Substitutions in a minibinder against a Caenorhabditis VPS37 protein

The target is a VPS37 C-terminal domain-containing protein from Caenorhabditis.

Target sequence: MATQLEAMHMELARMDQELADLEVQLVDAHNDFDEFVGDFIDRGLPIQEGDFPDFLEHVDRIITLKERQNALEDRKAALERRVSDSCLVSPCPRLF

Starting binder sequence: SKEKEMEELEKILNRVADYVGSKDDEEDKKKVDVLMDYFEKLKKKKLSPKEMNIFYIYIGYAISTILYPDKANKKRSEKVFERLDKLIEKLEK

Computed backbone of the complex, before any changes:
């Protein structure tokens, strides 16, 4: 029990680190995208016609990282619930 | 190809709609609905490759500002939506 609960807390810590890493990657992906198109949006400077696949790759990376972050947040919440349930000692009389 | 690129952007828009829906943010849901409407209108127009690239870039950037909002992105998002509205109005004339 204690070793399993300790393993759960270690996994939560790993998930927190992965969430922090994902946030850094999101900032980087957005900054890369801003560099790619920002002058066009702000100043109306031309973007070369052949750059659209690279543009889509930037947008795809951002939504992919957001999807990963959302999924990991959901997995973390589920594990937090399991940890809480493992620590419960109180009976639940309302079920009867 | 243009058709493949349009399909890829449409897939991204649907993923963004799912993501925004999961967050229950009404303002962002409205923005995504507007972008979906713009995209459907663009599919019906016969635009040059250059015109299509401009619209797709604006739509993609609007997606990015929805996904990673901060002060600078909010101002850019407003500008991008304004420009999209103007471009669509011009094409519908």
């Amino acid at each position: 029990m204690a070793t399993q609960l300790e393993a759960m807390h270690m996994e939560l810590a790993r998930m927190d680190q992965e969430l922090a890493d994902l946030e850094v990657q999101l900032v980087d992906a957005h900054n890369d995208f801003d560099e790619f198109v920002g002058d066009f949006i702000d100043r109306g400077l031309p973007i070369q016609e052949g750059d659209f696949p690279d543009f889509l790759e930037h947008v795809d990376r951002i939504i992919t990282l957001k999807e990963r972050q959302n999924a990991l947040e959901d997995r973390k919440a589920a594990l937090e619930r399991r940890v809480s349930d493992s620590c419960l000692v109180s009976p639940c009389p309302r079920l009867f | 190809s243009k058709e493949k690129e349009m399909e890829e952007l449409e897939k991204i828009l649907n993923r963004v709609a799912d993501y925004v829906g999961s967050k229950d943010d009404e303002e962002d849901k409205k923005k995504v609905d507007v972008l979906m409407d713009y995209f459907e209108k663009l599919k019906k127009k016969k635009l040059s490759p250059k015109e299509m690239n401009i619209f797709y870039i604006y739509i993609g950037y609007a997606i990015s500002t929805i996904l990673y909002p901060d002060k600078a992105n909010k101002k850019r998002s407003e500008k991008v939506f304004e420009r999209l509205d103007k471009l669509i109005e011009k094409l519908e004339k």

Every structure and binding verdict here comes from computation, with nothing measured by experiment.

Variant 1. I12F scores far below the starting sequence. In the binder's first helix, I12 rests against target V59 and D60. With phenylalanine the complex cannot be modelled reliably, which suggests the ring is too bulky for this spot.

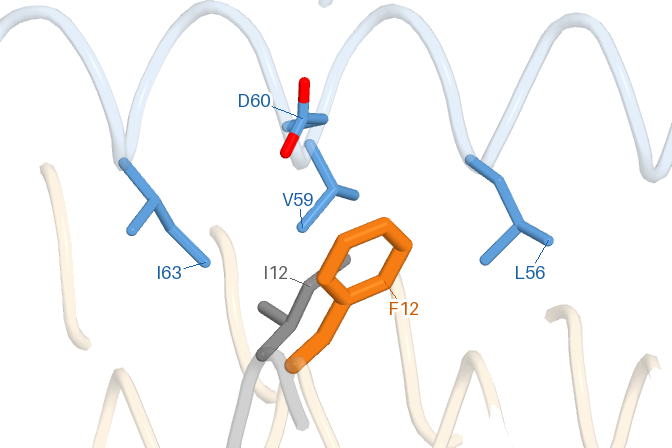
I12F near target L56, V59, D60 and I63, with the old side chain gray, the new one orange and target residues blue. The close-ups each come from a single predicted structure, whose polar contacts are dashed; the description keeps to bonds found in a majority of the models.

Variant 2. V16M is a much poorer predicted binder. V16, one turn further along, sits against target I63, whereas methionine only grazes it. A compact, branched side chain probably fits here better than a long, flexible one.

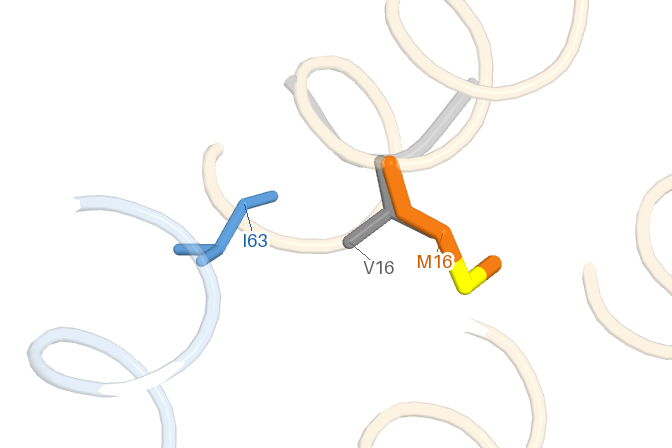
V16M beside target I63.

Variant 3. K79W scores level with the parent sequence, which is retained. K79, in the binder's fourth helix, only brushes target I41 and D42. Tryptophan makes fuller contact with I41, but the added hydrophobic surface brings no evident benefit.

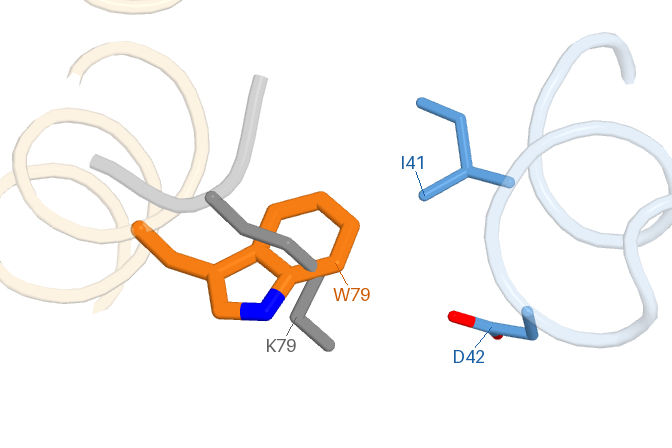
K79W with target I41 and D42.

Variant 4. With K23Y, predicted binding is far weaker. K23 in the first helix hydrogen-bonds to target N70 and forms a salt bridge with target E73. Tyrosine yields no trustworthy binding mode, plausibly because a neutral ring cannot replace the lysine's flexible reach and positive charge.

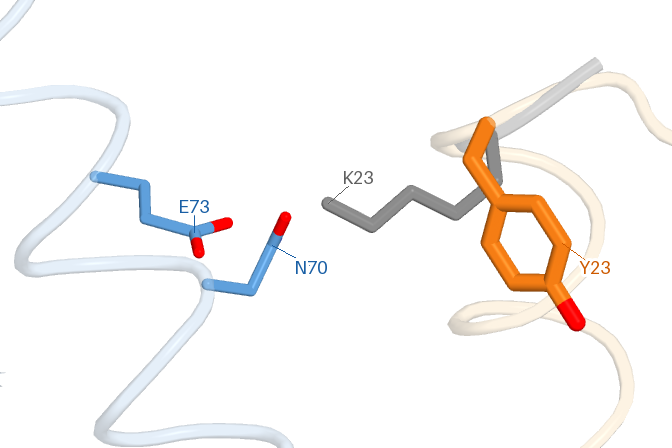
K23Y with target N70 and E73.

Variant 5. N73Q is inferior by the score. Binder loop residue N73 has only a glancing contact with target D34, while the longer glutamine lies against target H30 and hydrogen-bonds to it. These added contacts do not explain the decline.

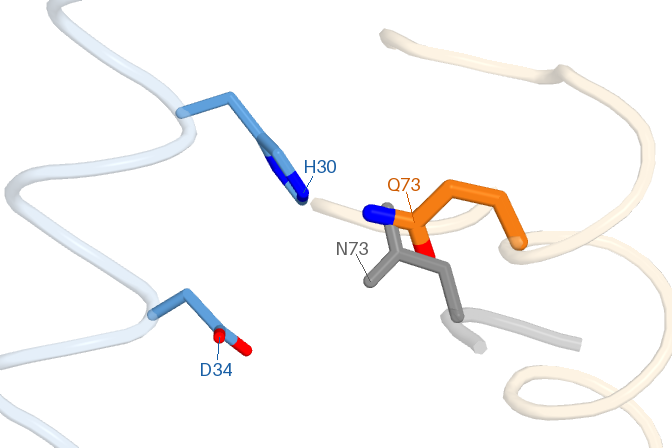
N73Q with target H30 and D34.

Variant 6. P49N is a better predicted binder and becomes the parent sequence. P49, in the binder's third helix, has no consistent contact with the target, and asparagine merely skims target E49. Elsewhere, binder E8 gains contact with target L56, and binder S64 loses its hydrogen bond to target H30. Replacing the rigid proline may let the helix settle differently, though the contacts leave the cause unclear.

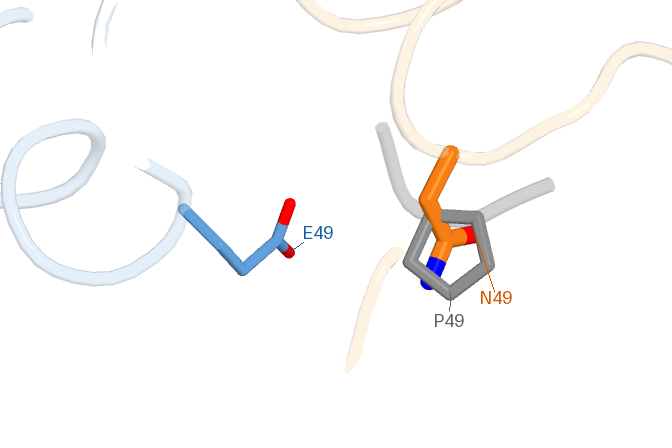
P49N near target E49.

Variant 7. I57V scores above the parent sequence and is carried forward with P49N. I57, in the third helix, meets target F40, I47 and F55. Valine, one carbon smaller, keeps F40 and I47 and trades F55 for I41. Binder Y56 picks up target F55 and binder I12 picks up target L56, while binder L9 and Y58 lose target L56 and I41, respectively. The smaller side chain may let the helices seat more comfortably on this hydrophobic patch.

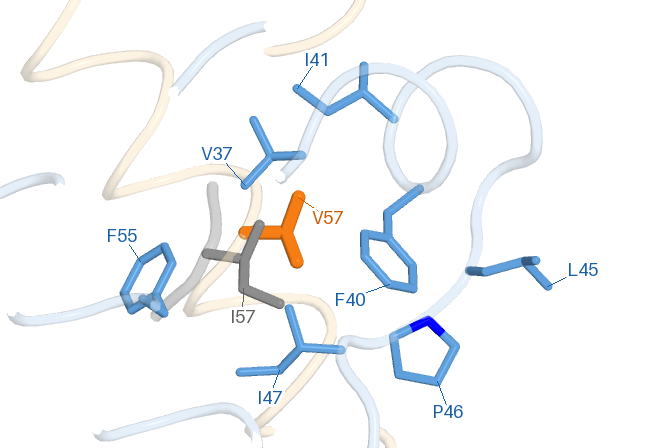
I57V among target V37, F40, I41, L45, P46, I47 and F55.

Variant 8. Predicted binding is much weaker with Y68S. In the parent sequence, binder loop residue Y68 hydrogen-bonds to target E23 and lies across E23, L26, V27 and H30. Serine keeps only a faint contact with H30, and binder E8 and I12 also lose target L56. Serine seems to give up the tyrosine's interactions without supplying a replacement.

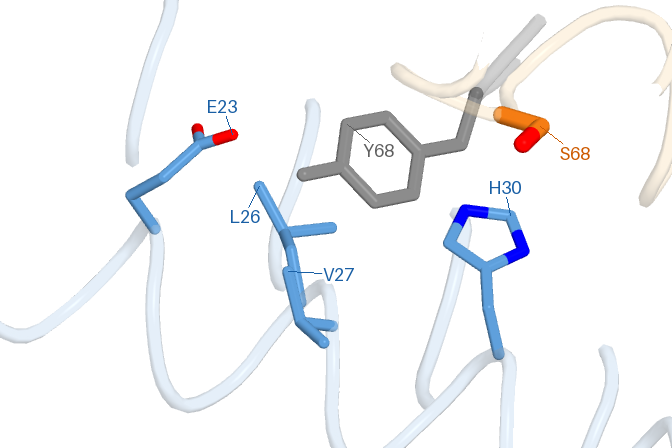
Y68S with target E23, L26, V27 and H30.

Variant 9. R83V is far inferior by the score. From the binder's fourth helix, R83 reaches the backbone of target I41 with a hydrogen bond. Valine is short, has no side-chain donor and makes no lasting target contact, so that lost bond is a likely cause.

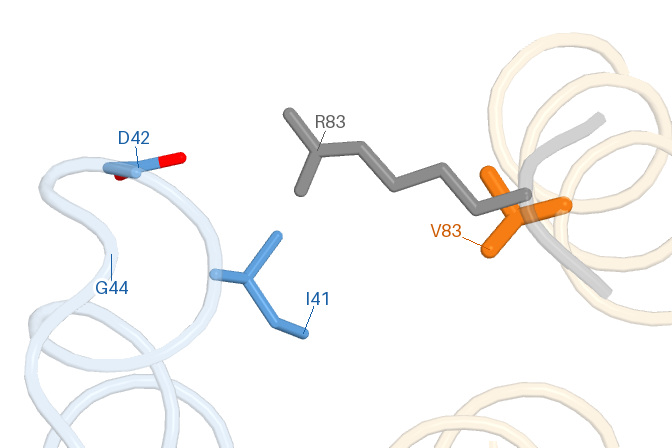
R83V with target I41, D42 and G44.

Variant 10. K71L leaves predicted binding about the same and is not kept. Binder loop residue K71 leans on target H30. Leucine touches both V27 and H30, but binder Y68 loses its own contact with H30, so the two changes may cancel.

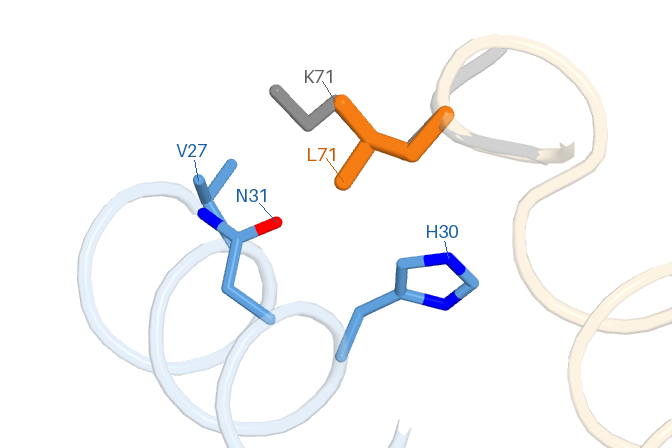
K71L with target V27, H30 and N31.

Variant 11. R15L is a far poorer predicted binder. R15, in the first helix, forms salt bridges with target D60 and E67, hydrogen-bonds to T64 and rests on I63. With leucine, no dependable arrangement of the complex emerges. A purely nonpolar side chain probably leaves these polar target groups without a partner.

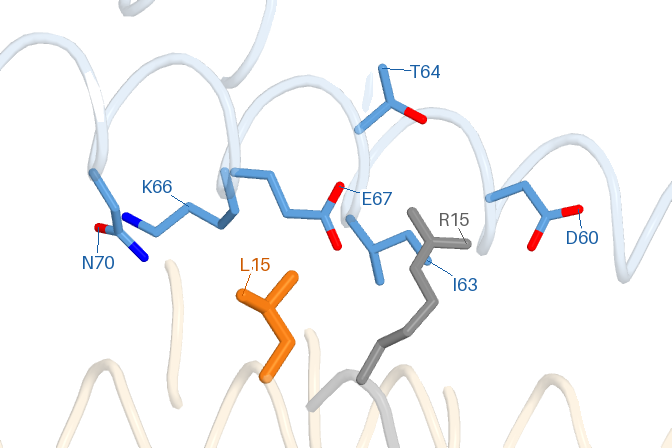
R15L with target D60, I63, T64, K66, E67 and N70.

Variant 12. L67F scores well below the parent sequence, a large drop. L67, at the end of the binder's third helix, nestles against target I62, I63 and K66 and has a backbone hydrogen bond with K66. Phenylalanine leaves the binder's placement uncertain. As at binder position 12, an aliphatic side chain appears to fit where a rigid ring does not.

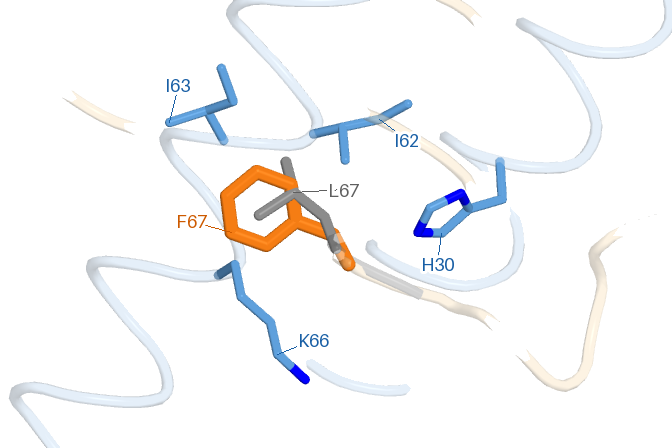
L67F with target H30, I62, I63 and K66.

Variant 13. Y68D is superior by the score and joins P49N+I57V in the parent sequence. Aspartate gives up the tyrosine's contacts with target E23, L26 and V27, but hydrogen-bonds to target H30 and forms a salt bridge with target K66. Binder K71 now pairs with target E23 and touches L26. The ring is therefore dispensable, and the contrast with Y68S suggests that the new charge pairs make up for its loss.

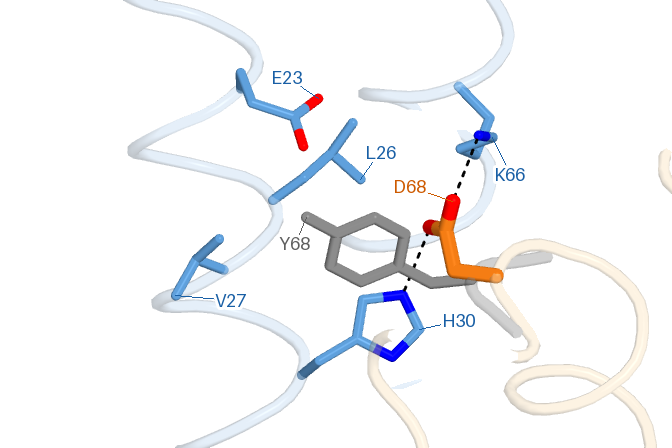
Y68D with target E23, L26, V27, H30 and K66.

Variant 14. R15Q scores about the same as the parent sequence, so arginine stays. Glutamine loses the salt bridges to target D60 and E67 and the hydrogen bond to T64, yet keeps I63 and hydrogen-bonds to E67. Binder Y19 also gains contact with target E67. Taken with R15L, this suggests that hydrogen-bonding ability matters more here than positive charge.

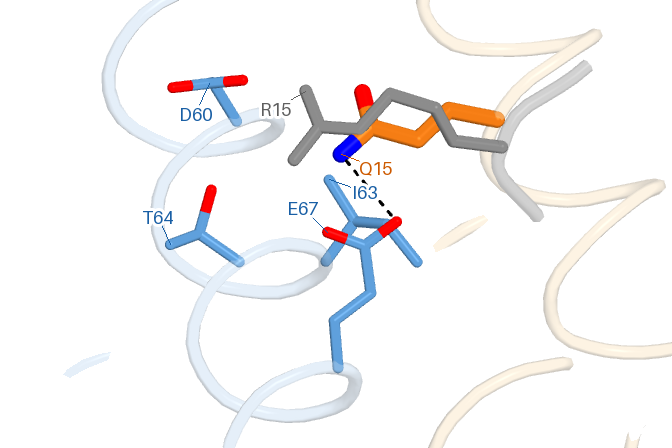
R15Q with target D60, I63, T64 and E67.

Variant 15. G60I makes predicted binding far weaker. G60, in the binder's third helix, is just within reach of target F33, F55 and V59. Isoleucine presses against target F52, F55, L56 and V59, while binder L9, I12 and K50 lose target F55, D60 and P46, respectively. Although some other contacts form, the added bulk probably wedges apart surfaces that glycine allows to approach closely.

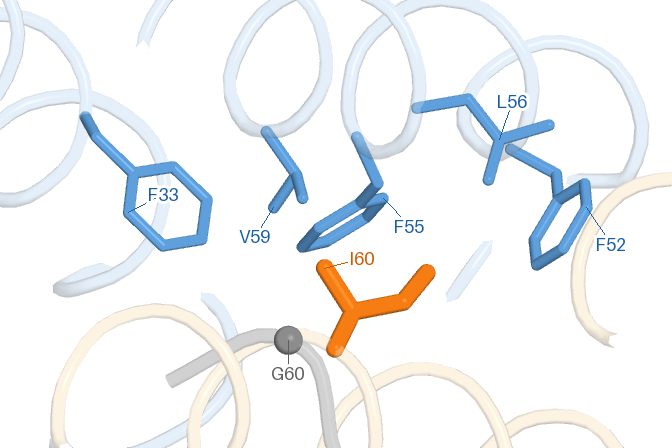
G60I with target F33, F52, F55, L56 and V59.

Variant 16. Y19W is neither a better nor a poorer predicted binder, and tyrosine is retained. Y19, in the first helix, lies against target K66 and N70 and hydrogen-bonds to K66. Tryptophan exchanges N70 for I63 and bonds to the K66 backbone. Either aromatic hydrogen-bond donor seems to serve.

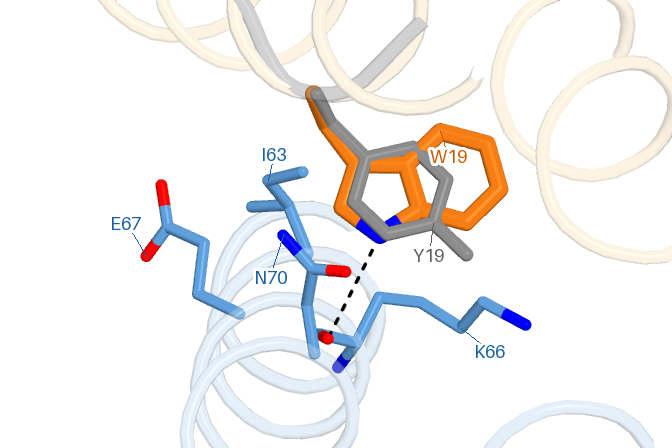
Y19W with target I63, K66, E67 and N70.

The best design is P49N+I57V+Y68D, which scores far above the starting sequence and has a confidently predicted interface.

Final binder sequence: SKEKEMEELEKILNRVADYVGSKDDEEDKKKVDVLMDYFEKLKKKKLSNKEMNIFYVYIGYAISTILDPDKANKKRSEKVFERLDKLIEKLEK

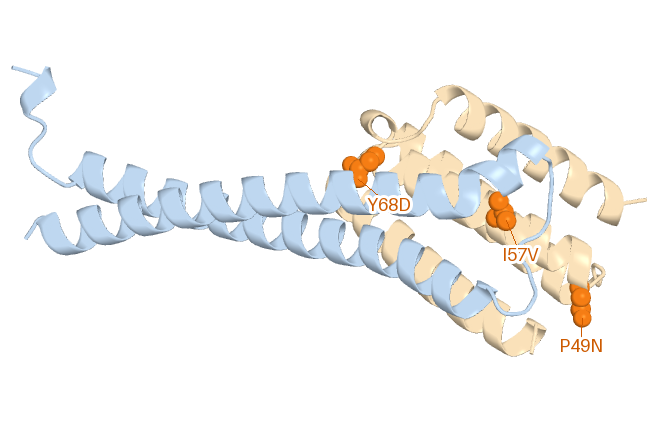
The final complex, with the target pale blue, the binder pale orange and the side chains that differ from the start as orange spheres.

Against this target, the predictions favor a close hydrophobic fit made with modest side chains. Binder I12, V16 and L67 cover the target stretch from L56 to K66, binder V57 meets target F40, I41 and I47, and binder position 60 does better as glycine than as isoleucine. Binder Y56 and Y61 add aromatic contacts in the model, though neither is varied.

Around this core, the predictions favor polar partners. These are arginine or glutamine at binder position 15 for target E67, tyrosine or tryptophan at 19 for target K66, lysine at 23 for target N70 and E73, and arginine at 83 for the target I41 backbone. Aspartate at binder position 68 suits target H30 and K66, with binder K71 pairing with target E23. Asparagine is preferred to proline at binder position 49, despite little direct contact.

The changes to avoid, by these predictions, are larger side chains at binder positions 12, 16, 60 and 67, hydrophobic replacements at 15, 23 and 83, serine at 68 and glutamine at 73. Extra hydrophobic contact at binder positions 71 and 79 brings no predicted gain.